The target is an Rrf2 family transcriptional regulator from Candidatus Marinimicrobia.

Target sequence: MFSKKCEYALQSLLFLAEFQDEGILSADHIANHLDIPKEFVSKILRSLTKSGLVVSQRGKTGGFQLAHAPERISLMDVIADIDGTAVFEDCLFCHPSCNPDAPCPVHETWSLMQNQLSHLMKNTHLDNFIPGQSLHQFQQDVNA

Starting minibinder: PDFESLRPLFMRFIKMLSPNIQREAIDFMRRLANGEDDDFDDEEESPLMKFARLYMFLRRLMMNQ

In silico complex, binder last:
């Protein structure tokens, strides 16, 4: 599923992608930017280093950087690494006795969402979010 | 891939839920939109809330550039 750990992992990677020209960034710098505890960011960065999405440098001037170019790391790559991909394959919360032969009313809508979400996540990469665009309004979604 | 096509599907899904669950999901999404997420431990979040978190995170990324 999409955990808070995965969200902060994505935010950390997006920060590294945005500021990759500044070289290696410390866990303190990343934690201060995200306004979350350093020990939590350090755990996330160690996990990303073990999986190969991040490269670490030890020592007083050490830090972290992306292991690959941002355009080569999809959102799906990060989610699969941290939380796995079960959310894109399973029927979620439709009905306690939901089955494929007699799907509940929400199953069809959920399947359409899974397909669209999976496609979006596989085709969206970290470089897509490096700044330069205007914000659109959120209000239209809630006026239904 | 288009976030705009995902939005109406997500809203339709939310509206198919029971009124109590629908209200809880909407209230959670409003808190996330306002930056009022003050819990760093999410192991007790329901799968619906985790999915709503993903939706709101993507919305923020695709719309807040």
């Amino acid at each position: 599923m999409f955990s808070k750990k995965c969200e902060y992992a994505l935010q950390s990677l997006l920060f590294l992608a945005e500021f990759q020209d500044e070289g290696i960034l410390s866990a303190d710098h990343i934690a201060n930017h995200l306004d979350i505890p350093k020990e939590f960011v350090s755990k996330i960065l160690r996990s990303l280093t073990k999986s190969g999405l991040v490269v670490s440098q030890r020592g007083k001037t050490g830090g972290f950087q992306l292991a690959h170019a941002p355009e080569r790391i999809s959102l799906m790559d990060v989610i699969a690494d941290i939380d796995g991909t079960a959310v894109f394959e399973d029927c979620l919360f439709c009905h306690p006795s939901c089955n494929p032969d007699a799907p509940c009313p929400v199953h069809e809508t959920w399947s359409l969402m899974q397909n669209q979400l999976s496609h979006l996540m596989k085709n969206t990469h970290l470089d897509n979010f490096i700044p330069g665009q205007s914000l659109h309004q959120f209000q239209q979604d809630v006026n239904a | 891939p288009d976030f705009e096509s995902l939005r109406p599907l997500f809203m339709r899904f939310i509206k198919m839920l029971s009124p109590n669950i629908q209200r809880e999901a909407i209230d959670f999404m409003r808190r996330l939109a306002n930056g009022e997420d003050d819990d760093f431990d999410d192991e007790e979040e329901s799968p619906l809330m985790k999915f709503a978190r993903l939706y709101m995170f993507l919305r923020r990324l695709m719309m807040n550039q």

Every structure and effect described here comes from computation rather than measurement.

## Mutant 1

The binder's S5, in helix 1, hydrogen-bonds to target Q116, and its terminal Q65 rests on target F129. What does S5A+Q65Y do?

Predicted binding is weaker, so the starting design remains the parent. Y65 still meets F129, but A5 only grazes Q116. Losing the serine hydroxyl may matter, though the two mutations cannot be judged separately.

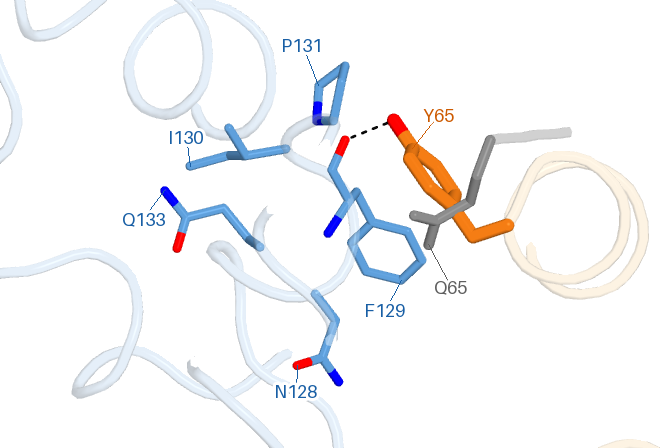
Q65Y near target F129 and P131, with the old side chain gray, the new one orange and target residues blue. In every panel, a dashed line is a polar contact in that particular model; the discussion ignores those that don't recur across predictions.

## Mutant 2

M62, in the binder's helix 3, lies against target L120, T124 and F129. How does M62F fare?

It strengthens predicted binding and becomes the parent. F62 touches the same residues, so the gain probably lies in fit: a broad, rigid ring may cover this largely nonpolar patch better than flexible methionine.

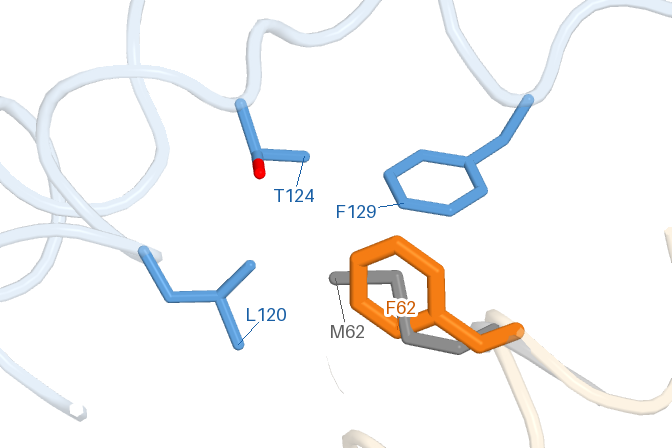
M62F with target L120, T124 and F129.

## Mutant 3

The binder's first residue, P1, sits against target H119. What follows from P1K?

Binding is predicted to be weaker, and the parent stays. K1 finds no lasting partner on the target. Its long, charged side chain may be unwelcome here, but the contacts do not establish why.

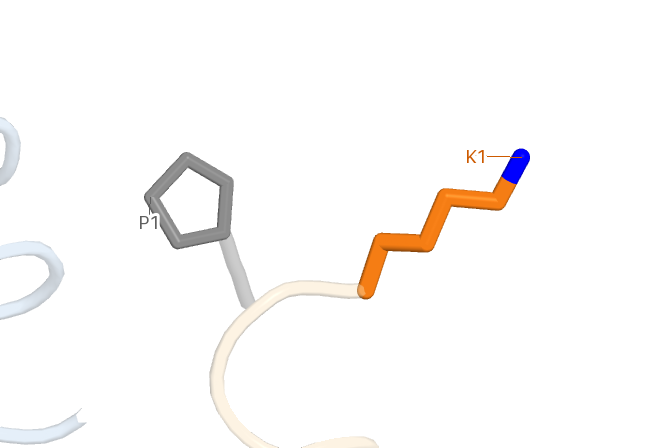
P1K, with the old binder overlaid on the new pose and no target residue near enough to draw.

## Mutant 4

In helix 1, binder R12 brushes target T109, and M16 contacts target P105, V106 and T109. The binder's loop residue D42 skims target K4 and K5. What about R12E+M16Q+D42E?

Predicted binding is about the same, and the parent is kept. E12 loses touch with the target, Q16 hydrogen-bonds to T109 and the V106 backbone, and E42 bonds to the K4 backbone. These gains may be offset by packing lost elsewhere, including binder F13 against target F93.

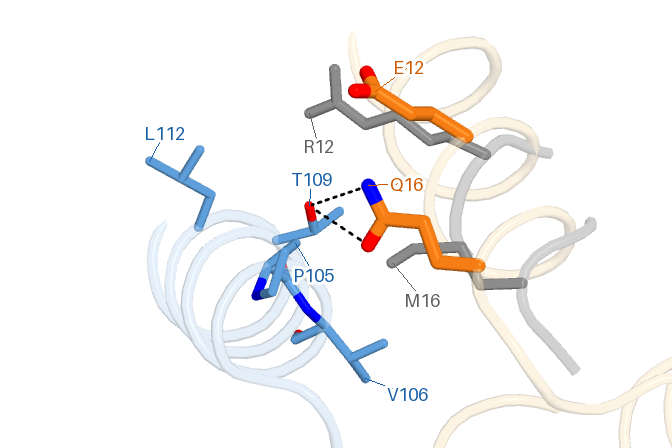
M16Q and R12E with target P105, V106, T109 and L112.

## Mutant 5

Binder R12 only just reaches target T109, while F40, in the binder's loop, nestles against target Y8, I36, P37 and F40. Does R12K+F40Y change anything?

The parent stays, with predicted binding essentially unchanged. K12 rests on T109, and Y40 keeps the old contacts except I36. Both mutations preserve the side chain's character, which probably explains the tolerance.

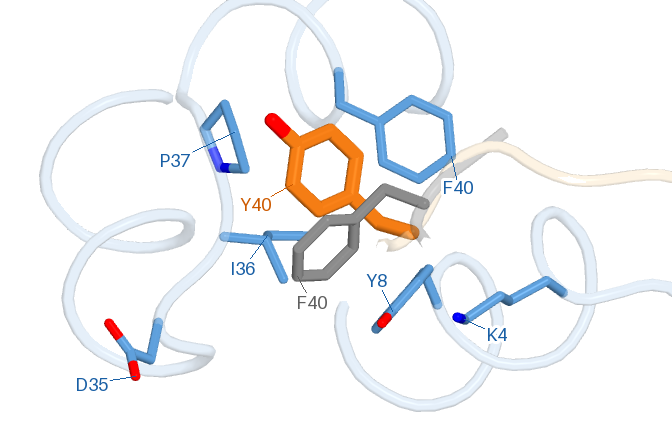
Binder F40Y with target Y8, I36, P37 and F40.

## Mutant 6

Binder F3, in helix 1, grazes target L120, and L61, in helix 3, lies between target L14 and F129. What is the effect of F3D+L61F?

Predicted binding is far weaker, and the mutant is dropped. It has no reliable pose from which to read contacts. A charge near L120 or a ring crowding L14 and F129 could be responsible.

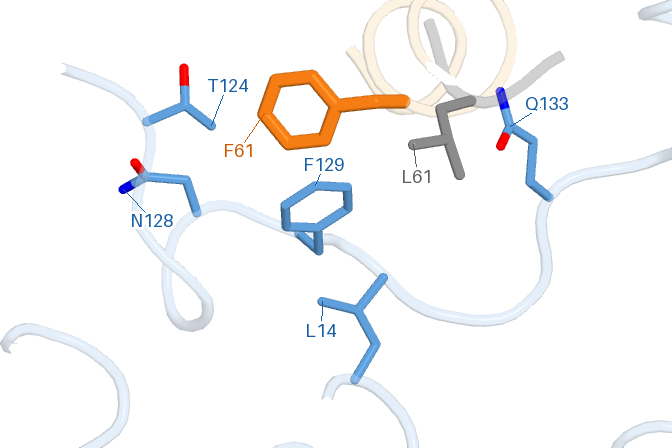
L61F with target L14, T124 and F129.

## Mutant 7

Binder M16 touches target P105, V106 and T109. In the binder's loop, D39 makes a backbone hydrogen bond to target K4, and F40 covers the patch around target Y8 and P37. How does M16Q+D39G+F40Y compare?

It matches the parent in predicted binding and is not adopted. Q16 hydrogen-bonds to T109, the backbone bond from G39 goes to Y8, and Y40 makes only glancing contacts. The loop seems able to rearrange at little net cost.

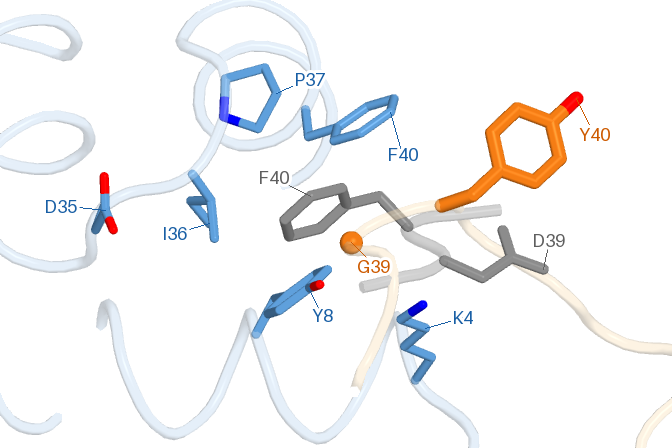
Binder F40Y and D39G with target K4, Y8, P37 and F40.

## Mutant 8

Binder F10, in helix 1, leans on target M113, and binder F40 on target Y8, I36, P37 and F40. What happens when F10Y+F40Y adds a hydroxyl to each ring?

Predicted binding holds level, so the parent stands. Y10 keeps M113, while Y40 retains only P37. This suggests that the loop ring's exact placement matters little.

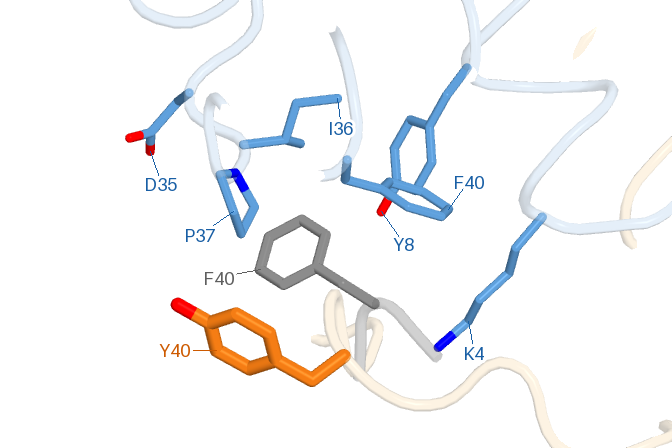
Binder F40Y with target Y8, I36, P37 and F40.

## Mutant 9

The binder's loop residue L17 contacts target F93. In helix 3, K50 meets target M1 and F2, while R53 lies along target F2 and K4 and forms a salt bridge with target E7. Where does L17E+K50M+R53I lead?

To much weaker predicted binding, and the parent is retained. No dependable pose emerges. Isoleucine cannot pair with E7, and glutamate is a poor neighbor for F93, but any of the mutations could contribute.

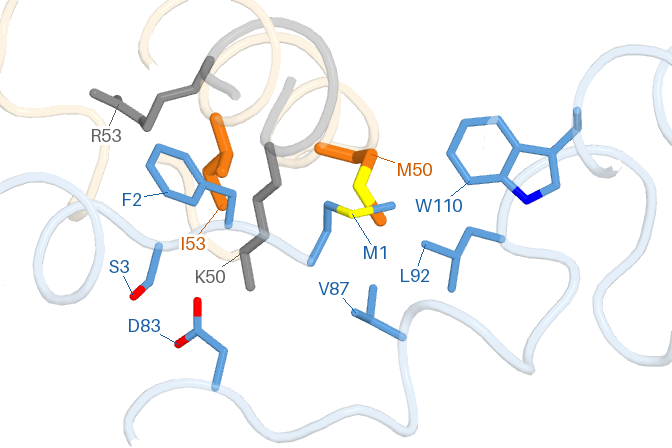
R53I and K50M, overlaid on the parent's pose, with target M1, F2 and S3.

## Mutant 10

Binder F3 and S5 lightly touch target L120 and Q116, respectively. Binder R53 pairs with target E7 but also sits near the like charge of target K4. What does F3W+S5D+R53L bring?

Predicted binding is far weaker, and the parent carries on. W3 and D5 remain marginal, while L53 touches only target F2. The bond from binder D39 to K4 also disappears. Although not tested alone, the E7 salt bridge appears to be worth more than relief from repulsion by K4.

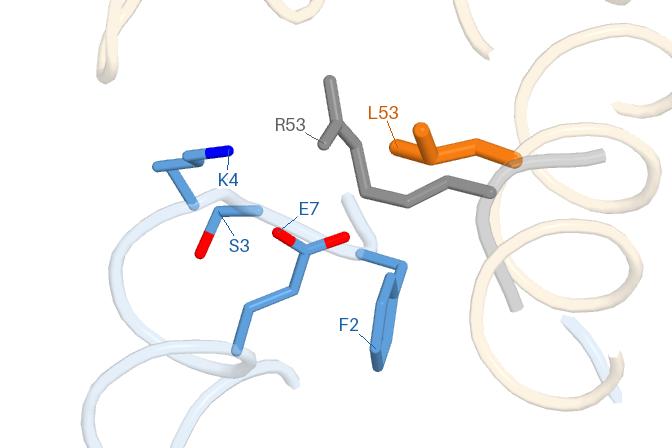
R53L with target F2, S3, K4 and E7.

## Mutant 11

In the binder's helix 3, L48 rests on target F93 and L58 on target M121. How do the larger side chains of L48M+L58F do?

They give weaker predicted binding and are discarded. F58 reaches target F2, L10, L75 and I79 as well as M121. However, M48 leaves F93, and the binder's loop loses its hold on target K4, I36 and P37. Extra bulk may shift the binder, improving one patch at the expense of others.

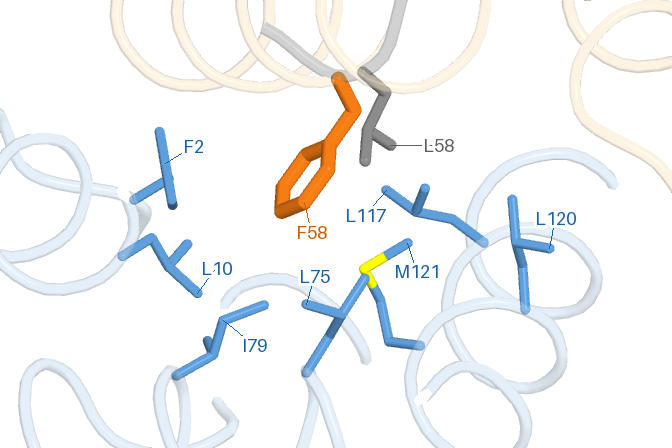
L58F with target F2, L10, L75, I79 and M121.

## Mutant 12

The binder's loop residue E44 has no persistent target contact, whereas F62 covers target L120, T124 and F129. What comes of E44P+F62L?

This mutant is predicted to bind more weakly and is set aside. P44 makes no steady contact either, L62 misses T124, and binder D37 loses a salt bridge with target K4. Leucine probably covers the patch less well than the ring, though proline may also distort the loop.

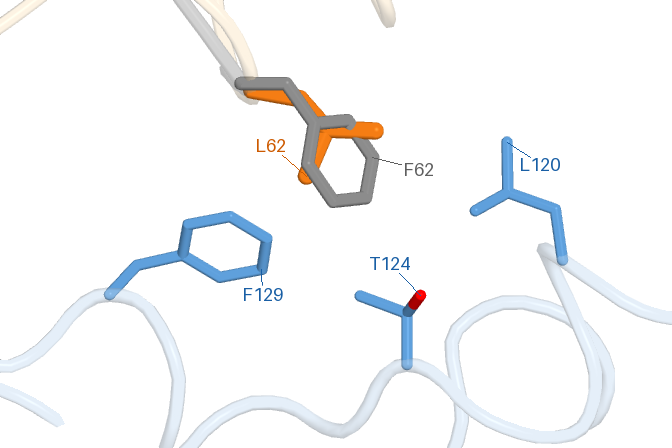
F62L with target L120, T124 and F129.

## Mutant 13

Binder D2 and R12, both in helix 1, skim target L120 and T109, respectively. Does D2S+R12E matter?

Predicted binding hardly moves, and the parent stays. S2 still brushes L120, and E12 has no stable partner. Both positions seem too peripheral for their charge to count for much.

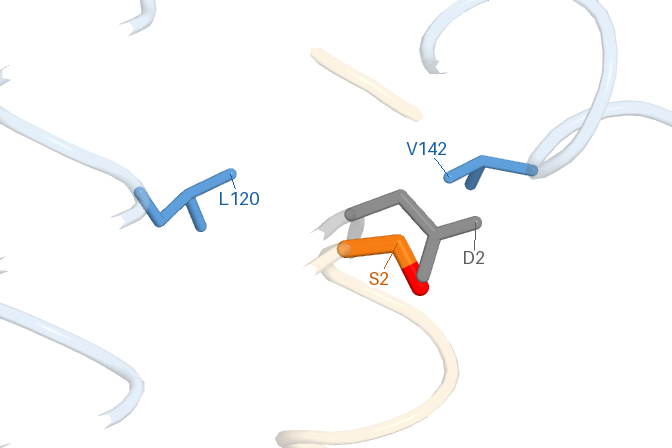
D2S with target L120 and V142.

## Mutant 14

Binder F40 sits on target Y8, I36, P37 and F40, and its neighbor D41 just reaches target K4. What is expected of F40Y+D41E?

Predicted binding is much as before, leaving the parent in place. Y40 keeps all the ring's contacts, and E41 loses touch with K4. The hydroxyl again appears to add nothing, and the slight contact at 41 looks dispensable.

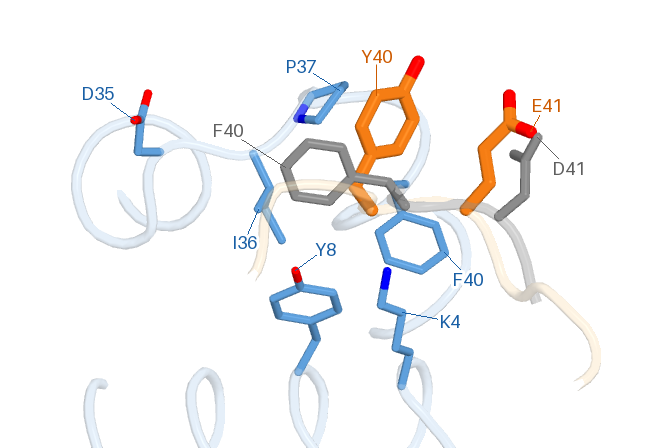
Binder F40Y and D41E with target K4, Y8, I36 and P37.

## Mutant 15

Binder P1 contacts target H119. How does P1N turn out?

There is no appreciable change in predicted binding, and P1 is kept. N1 loses H119, as K1 did, while binder D2 settles against target L120. Losing H119 therefore seems insufficient to explain the cost of P1K, which may reflect lysine's charge or length.

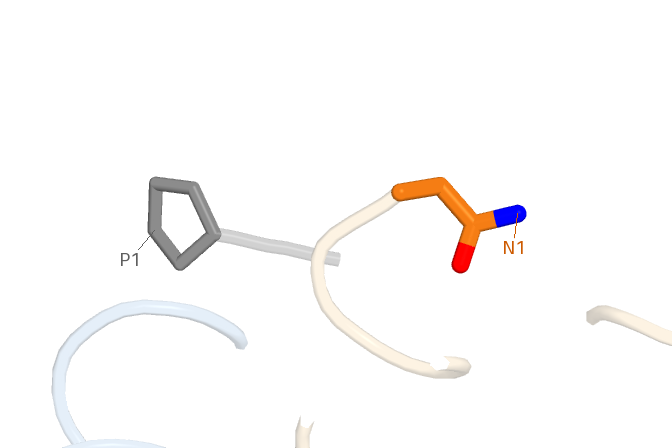
P1N, with the old binder overlaid on the new pose and no target residue within drawing range.

## Mutant 16

Along the binder's helix 3, L48 meets target F93, L54 meets target F2 and L117, and L61 meets target L14 and F129. What does L48Y+L54I+L61Y do?

Predicted binding becomes far weaker, so the parent remains. The pose is too uncertain to assign contacts. As in mutant 6, a ring at 61 accompanies a large loss, hinting at limited room, but the tyrosine at 48 or the branched isoleucine at 54 could also fit badly.

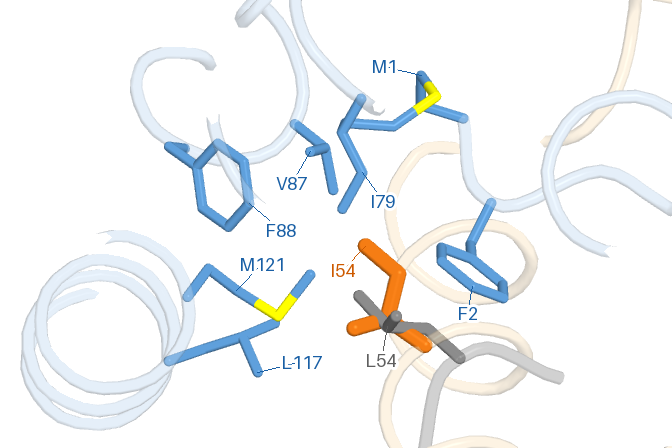
L54I with target F2, I79, L117 and M121.

## Mutant 17

Binder M16 lies on target P105, V106 and T109, L48 on target F93, and L54 on target F2 and L117. How does M16Q+L48I+L54F fare?

Predicted binding is stronger, making this the parent. Q16 hydrogen-bonds to T109, I48 keeps F93, and F54 contacts F2 and I79. Nearby, binder F51 trades target L117 for F2, and binder F57 trades target F2 for Q11. Since M16Q appeared in two neutral mutants, better nonpolar packing by helix 3 is a plausible cause, though no mutation is isolated.

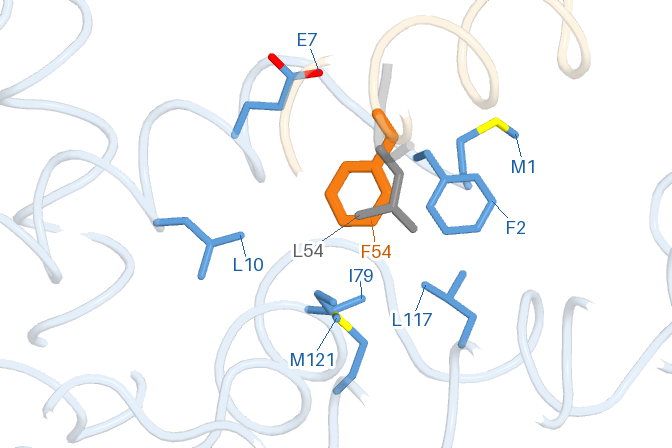
L54F with target F2, I79, L117 and M121.

## Mutant 18

In the binder's helix 3, P47 touches target F93, and F51 lies against target F2, W110 and M113. What results from P47K+F51L?

The mutant has stronger predicted binding and replaces the parent. K47 contacts target M1 as well as F93, and L51 adds F93 to the old ring's partners. Binder S5 loses its hydrogen bond to target Q116. Leucine may fit more easily among the target's rings, while lysine's long carbon chain may extend the packing, but their shares are unknown.

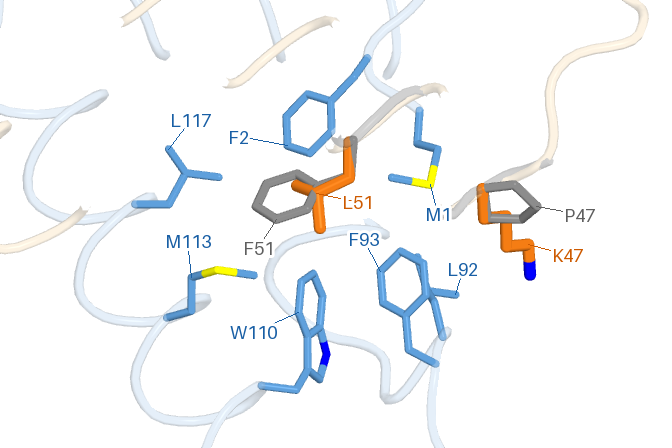
F51L and P47K with target M1, F2, F93, W110 and M113.

## What the target wants

Mutant 18 is the best design overall. It carries M16Q+P47K+L48I+F51L+L54F+M62F, and its predicted binding is far stronger than the starting design's, with a confidently modelled interface.

Final minibinder: PDFESLRPLFMRFIKQLSPNIQREAIDFMRRLANGEDDDFDDEEESKIMKLARFYMFLRRLFMNQ

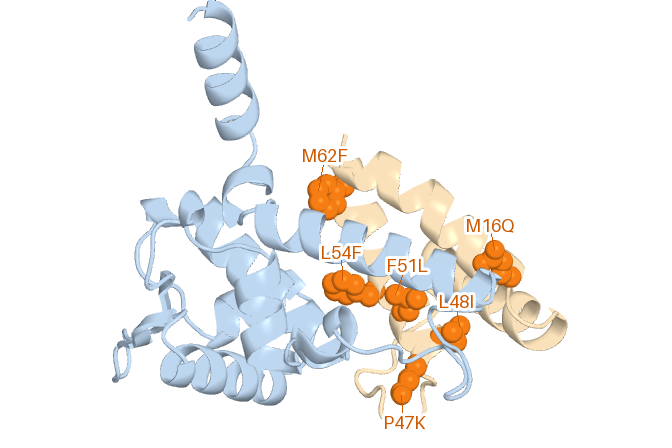
The final complex, with the target pale blue, the binder pale orange and side chains that differ from the start as orange spheres.

The predictions favor two binder helices with well-fitted nonpolar faces. In helix 1, L6, L9, F10 and F13 cover the target surface around V106, W110, M113 and L117, while Q16 can hydrogen-bond to target T109.

In helix 3, they favor aliphatic side chains at 48 and 51, by target F93, and a ring at 54, against target F2, I79 and M121. Binder K47 reaches target M1, F57 rests on target L10, and leucines at 58 and 61 meet target M121 and L14. The clearest single preference is phenylalanine at 62, over target L120, T124 and F129.

The polar contacts worth keeping appear to be binder R53 with target E7 and the binder's acidic loop with target K4. Binder positions 2, 12 and 41 look tolerant, and 40 accepts phenylalanine or tyrosine.

The predictions disfavor lysine at binder position 1. They also caution against nonpolar replacements for R53, rings at 61 and added bulk at 48 and 58, although these were tried only alongside other mutations.